Researcher: The target is mannitol-1-phosphate/altronate dehydrogenase from Paraburkholderia: MLTDDLKHVEQLKLFLLNLGHTFLAERWLLDARPQDETVYHAMQDPALRNELEAVWMDEVIPVFEAQGKREDALAYLDEVRDRFMNPFLHHRIADIAQNHGQKKQRRIVPLLELATSLAAGRGTWIPQARLRLATKTGSAQG

The starting design is an 87-residue minibinder: GAAERRELARRLAEAFERFMAVHPEEIEEDDVGAIRWSLDFLASGGEHFPGGRPMTDEEYRGHVRFLASALGDLPAFRELIRRLEAA

Here is the predicted structure of the unmutated complex.
Amino acid sequence: MLTDDLKHVEQLKLFLLNLGHTFLAERWLLDARPQDETVYHAMQDPALRNELEAVWMDEVIPVFEAQGKREDALAYLDEVRDRFMNPFLHHRIADIAQNHGQKKQRRIVPLLELATSLAAGRGTWIPQARLRLATKTGSAQG
Amino acid sequence: GAAERRELARRLAEAFERFMAVHPEEIEEDDVGAIRWSLDFLASGGEHFPGGRPMTDEEYRGHVRFLASALGDLPAFRELIRRLEAA
């Protein structure tokens, strides 16, 4: 009960905030984006912003929804959006990309495993095409 | 006022570095650089940037909001964060 609440709070941070950082870092590496780019600056790119929103709304939120926690996840995501859109925050993506391969393993792979487990128990498929692509090799080594 | 804001930020920066020296694993690793940047900016009153200018209230609140989200749940920082929010 109390342990479940702590796990839920940790999952919100892991799968919405931390995963969002790592998705941006993956795109930063793959697209060879500016060396000094911050999270805020990346969010000003409409195509990248829309891609990240699709990851959150199409691939992450449904996992929380399958656990009956959609509204909690949406509320936390608004906090994450506020943070990513904070124009004063100097959150360098190069720093976020440190240990990128390890971060993908800690932040993205567990979401995919949870989604698979929930889908098997519920008989429904939760799509994670963008996140599966992000876990592929090449960029993980950089 | 401005002096109080700078003093509280300086105290928080010192507390943060003492905490990092002992418990680095308790701070989200993605945030460390950004936390230091924000604390340096607040403690300098905006002089951290080239051309130095007085920090606006909007800049102050933006940095404090981030610091509160990154540190505010840790007992070591809770009181200083509260005071920064109130200043």

How does it sit?

Modeller: Its acidic stretch, E28 to D31, runs into helix 2 and faces target K13, R83, K103, R106 and R107. Helix 2 continues past target H90 and H91, while helix 3 covers F88 and L89 in the same target loop. All structures and effects on binding here are computed, not measured.

Researcher: The first trial is D30S/G62R. What do the original residues touch, and what happens?

Modeller: Binder D30 forms salt bridges with target K103 and R107, hydrogen-bonds to H21 and rests against I96. In helix 3, the G62 backbone bonds to target N86. The pair ranks far worse. Serine loses the bridges and the H21 bond, while arginine gains a bridge to target D82. The losses probably dominate, though neither mutation is isolated.

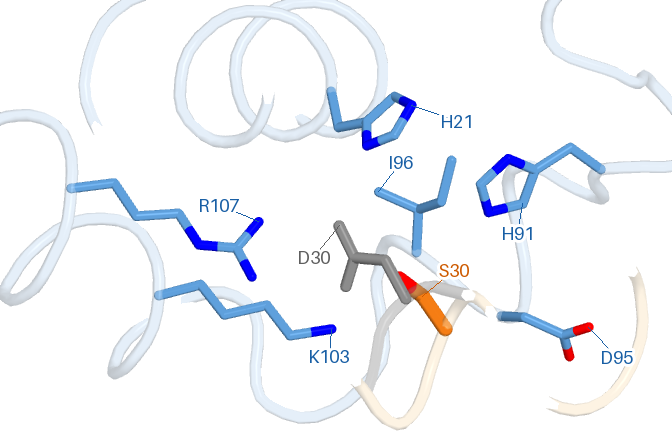
D30S near target H21, K103 and R107, with the old side chain gray, the new one orange and target residues blue. Each close-up shows one of several predicted models, with close polar atoms joined by dashes; a bond that most other predictions lack is treated as absent in the text.

Researcher: What about F49L, at a loop position with no steady target contact?

Modeller: Predicted binding is essentially unchanged. Leucine finds no lasting contact either, which likely explains it.

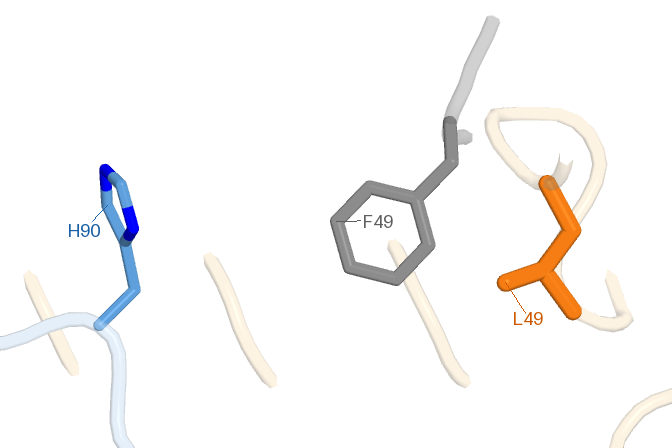
F49L with target H90.

Researcher: And A34Q, where the helix 2 alanine lies against target H91?

Modeller: It ranks better and becomes the working design. Glutamine contacts target L89, H90 and H91 and hydrogen-bonds to the backbone of both histidines. Its amide apparently reaches main-chain groups that a methyl cannot satisfy.

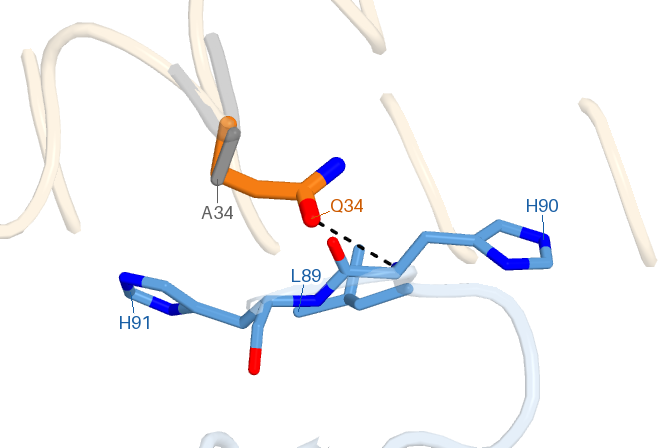
A34Q with target L89, H90 and H91.

Researcher: In E28S/S69Q, the loop glutamate binds target N18 and R107, and the helix 3 serine bonds to target R83. What follows?

Modeller: The ranking holds about level. S28 keeps the N18 bond without the R107 salt bridge, and Q69 engages target D82 and R83. The mutations may be neutral or may offset each other.

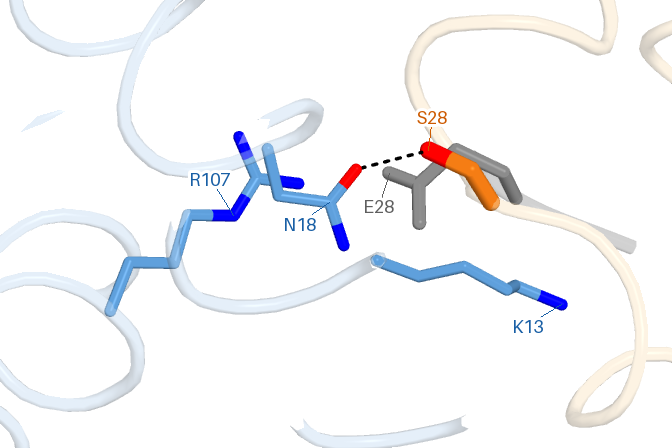
E28S with target K13, N18 and R107.

Researcher: D30N/E58M changes the aspartate between target K103 and R107, plus a helix 3 glutamate lying on target F88.

Modeller: Predicted binding is greatly reduced. M58 still touches F88. N30 hydrogen-bonds to R107 but loses both salt bridges and target H21. Since asparagine is about aspartate's size, the missing charge is the likely cause.

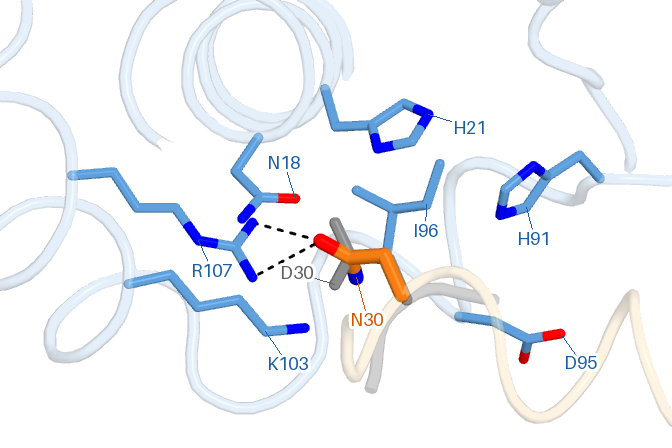
D30N with target H21, K103 and R107.

Researcher: How does E29D/D30E fare? Both original acids pair with target K103, E29 also with R106 and D30 with R107.

Modeller: It ranks about the same, so the working design still carries only A34Q. E30 retains both bridges and the bond to target H21, while D29 keeps K103 and bonds to target N99. Charge seems to matter more than length here.

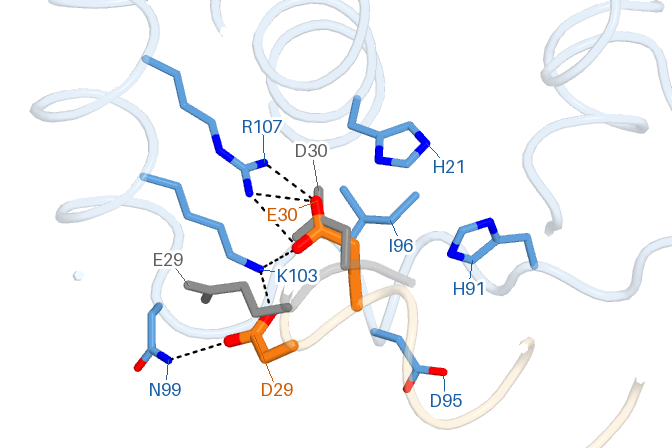
E29D/D30E with target H21, N99, K103 and R107.

Researcher: G62T replaces the glycine whose backbone bonds to target N86.

Modeller: That ranks worse. Threonine touches target F88, but the N86 bond disappears, as does a salt bridge from binder R65 to target D82. A branched side chain may keep helix 3 from settling close to the target.

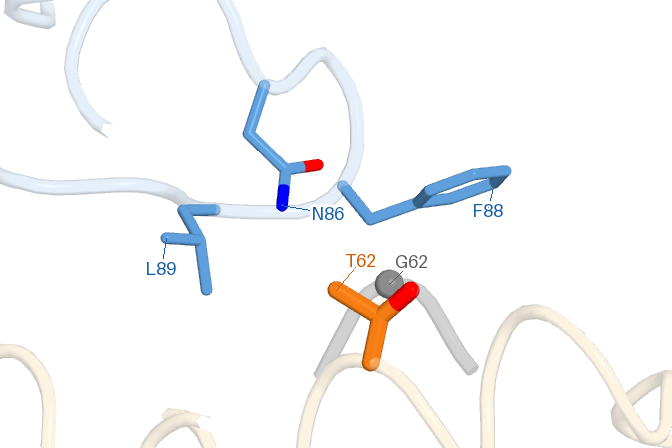
G62T with target N86, F88 and L89.

Researcher: And A70L, where the helix 3 alanine only grazes target R83?

Modeller: Predicted binding is reduced. Leucine lies against R83, while binder D30 loses its packing with target H21. The added bulk may shift the binder, though the contacts leave that uncertain.

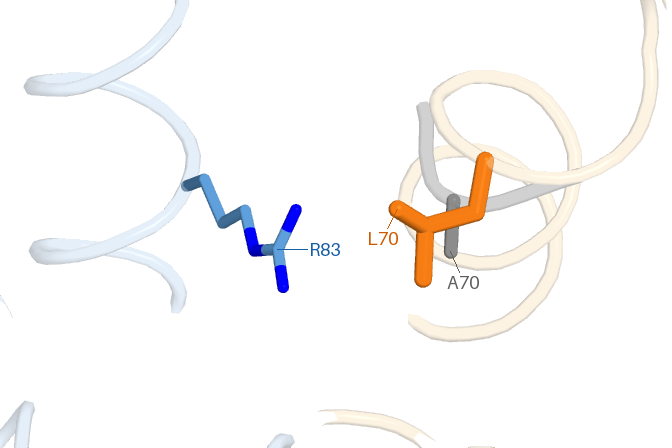
A70L with target R83.

Researcher: For G33P/H63N, the helix 2 glycine has no stable partner, while the helix 3 histidine touches target F88 and bonds to its backbone.

Modeller: Predicted binding is improved, and both mutations join A34Q in the working design. P33 meets target D95, and N63 keeps the backbone bond without the packing. Proline may stiffen the early part of helix 2, or asparagine may fit more easily; their contributions cannot be separated.

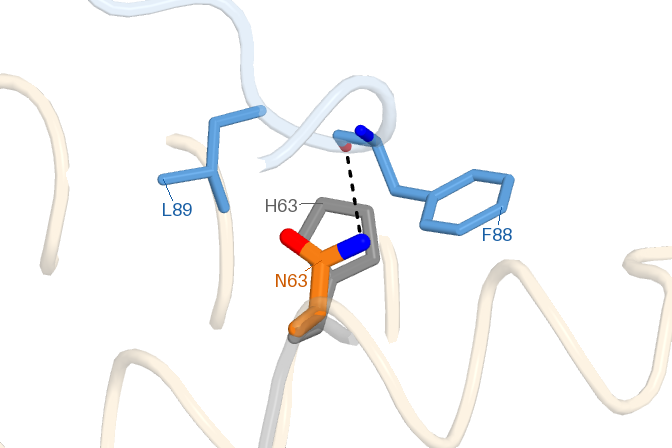
H63N with target F88 and L89.

Researcher: What does D30Q do on its own, given the aspartate's bridges to target K103 and R107?

Modeller: It ranks worse. Glutamine hydrogen-bonds to target N18, H21 and R107, but forms no salt bridge. Neutral hydrogen bonds appear to be a poor substitute for a carboxylate beside these positive charges.

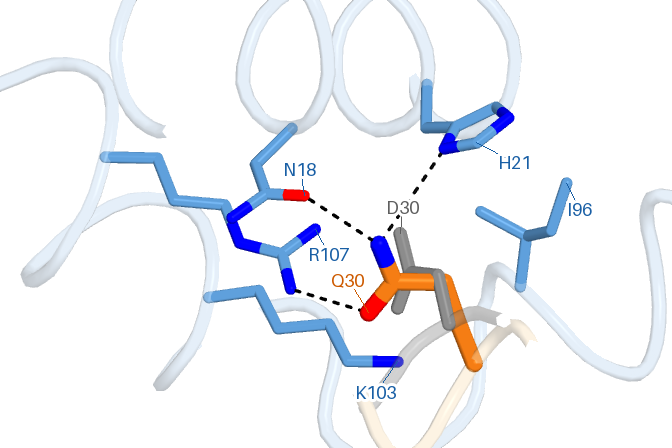
D30Q with target N18, H21, K103 and R107.

Researcher: E29L alters the neighbouring acid, which leans on target K103 and pairs with R106.

Modeller: There is little change in predicted binding. Leucine loses the bridge and only brushes K103, suggesting that this acid contributes little overall.

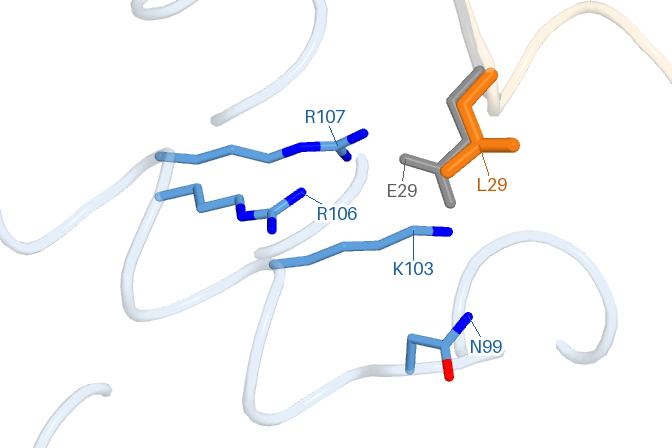
E29L with target K103 and R106.

Researcher: In Q34K/E58T, the glutamine bonds to the backbone of target H90 and H91, and the glutamate touches target F88. What is the result?

Modeller: It ranks far worse. The binder cannot be placed reliably, so there are no new contacts to interpret. Losing the amide's backbone bonds is a plausible cause, but T58 could contribute.

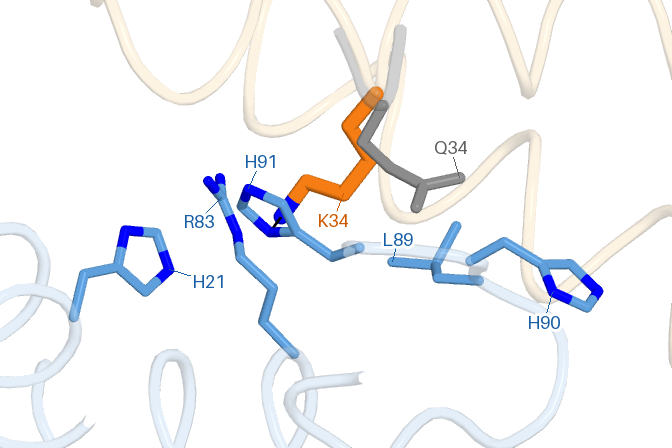
Q34K with target R83, L89, H90 and H91.

Researcher: And E28Q? That glutamate now forms a salt bridge with target K13 and a hydrogen bond with N18.

Modeller: Predicted binding is about unchanged. Glutamine keeps only the N18 bond, as serine does, so the charge seems dispensable.

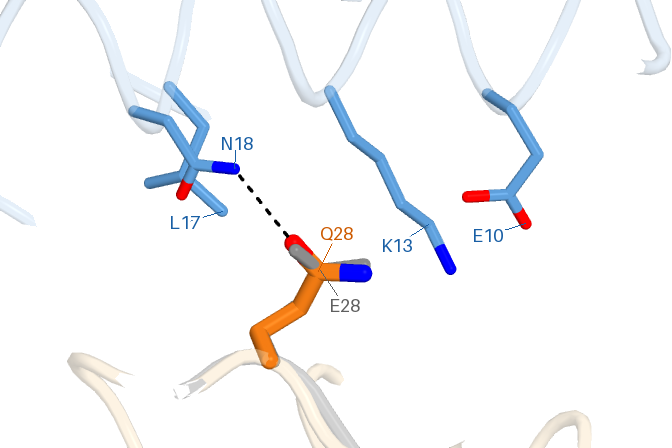
E28Q with target K13 and N18.

Researcher: E29D alone shortens the acid that reaches target K103 and R106.

Modeller: It ranks level with the working design. Aspartate bridges to K103 instead of R106, consistent with a tolerant position.

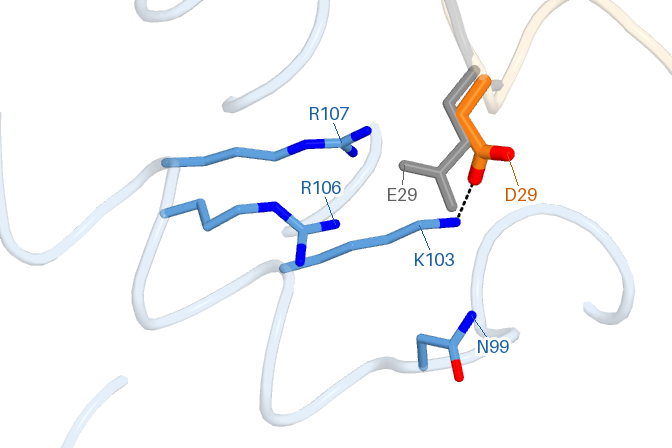
E29D with target K103 and R106.

Researcher: What of D30H/E59V? The aspartate pairs with target K103 and R107, and the helix 3 glutamate rests on target F88.

Modeller: Predicted binding is sharply reduced. V59 preserves the F88 contact. H30 hydrogen-bonds to target N18, H21 and R107 without either salt bridge, again pointing to the lost charge.

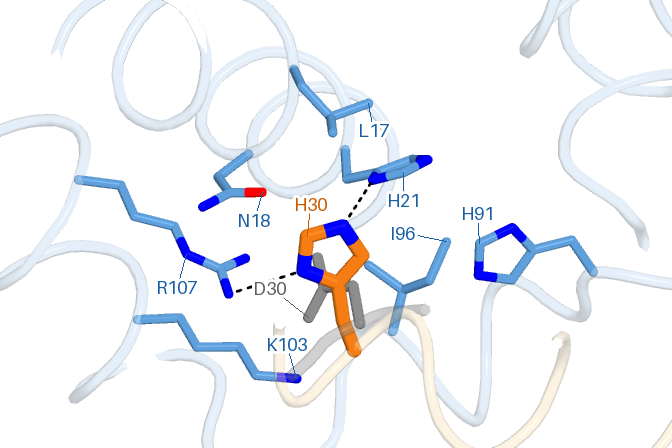
D30H with target N18, H21, K103 and R107.

Researcher: Then E59M, at that same contact with target F88?

Modeller: The ranking hardly moves. Methionine also lies on the ring, which probably needs only a side chain's carbon atoms to rest against.

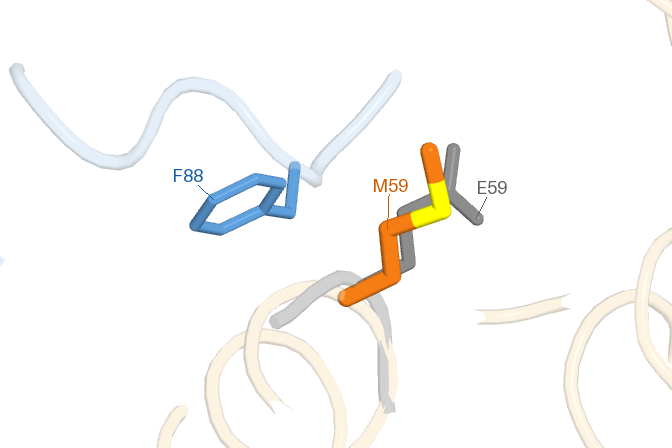
E59M with target F88.

Researcher: And D30H by itself, replacing the partner of target K103 and R107?

Modeller: It ranks far worse, so this mutation suffices without E59V. Histidine touches target N18, H21 and I96 and bonds to H21 and R107, but a bulky, mostly neutral ring presumably cannot balance the basic site.

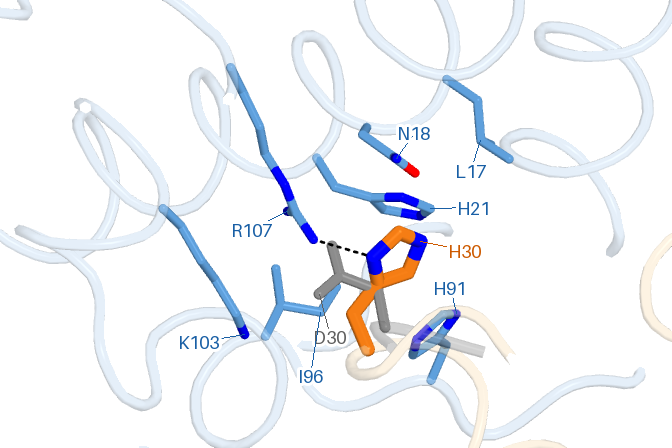
D30H with target N18, H21, I96 and R107.

Researcher: N63Y changes the asparagine bonded to the backbone of target F88.

Modeller: Predicted binding is greatly reduced. Tyrosine keeps that bond and adds packing against target F88 and L89, so the contacts do not explain the drop. Its ring may be harder to accommodate than asparagine or histidine.

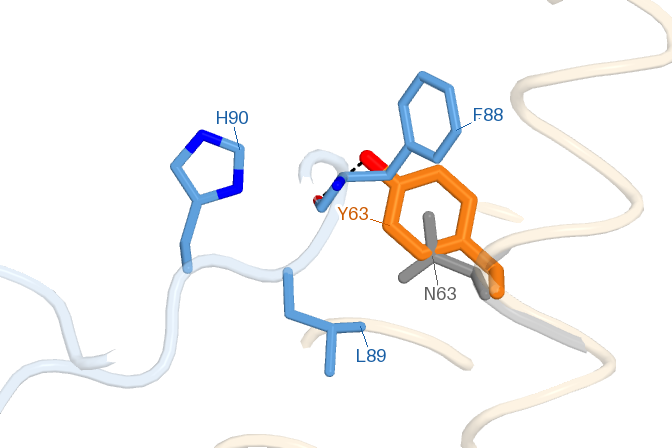
N63Y with target F88, L89 and H90.

Researcher: How about W37Y, where the helix 2 tryptophan sits against target H90?

Modeller: It ranks about the same. Tyrosine maintains the contact, so either aromatic ring seems to serve.

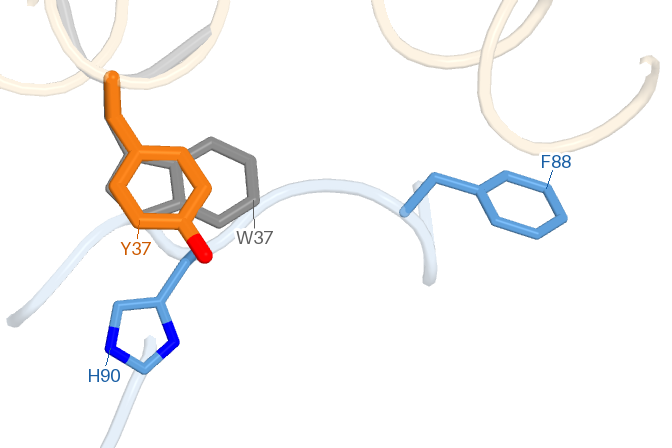
W37Y with target F88 and H90.

Researcher: Which design is best overall?

Modeller: The one carrying G33P/A34Q/H63N, which ranks far better than the start and has a confidently predicted interface: GAAERRELARRLAEAFERFMAVHPEEIEEDDVPQIRWSLDFLASGGEHFPGGRPMTDEEYRGNVRFLASALGDLPAFRELIRRLEAA

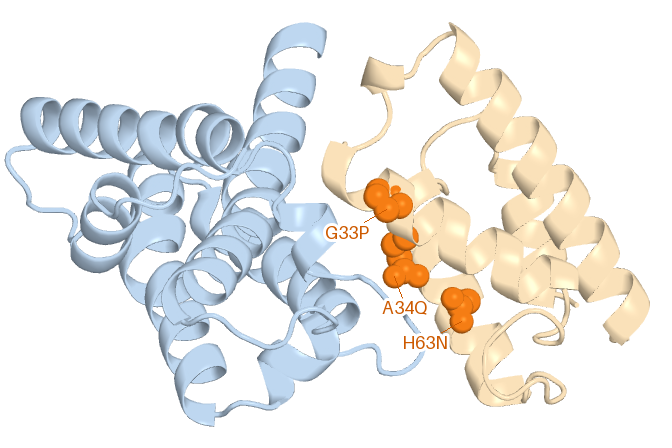
The final complex, with the target pale blue, the binder pale orange and side chains that differ from the start as orange spheres.

Researcher: What does this target want from a binder?

Modeller: The predictions favor a carboxylate at binder position 30, reaching target H21, K103 and R107. Aspartate serves, as does glutamate alongside E29D, whereas every design lacking that acid ranks lower, even with extra hydrogen bonds. They also favor bonds to the backbone of the target's F88 to H91 loop, from glutamine at 34 and a compact polar residue at 63, where asparagine is favored together with proline at 33.

Binder positions 28, 29 and 59 look tolerant, and 37 accepts tryptophan or tyrosine. Along helix 3, the predictions favor keeping glycine at 62 and alanine at 70 and avoiding tyrosine at 63: larger side chains there add local contacts, yet predicted binding falls.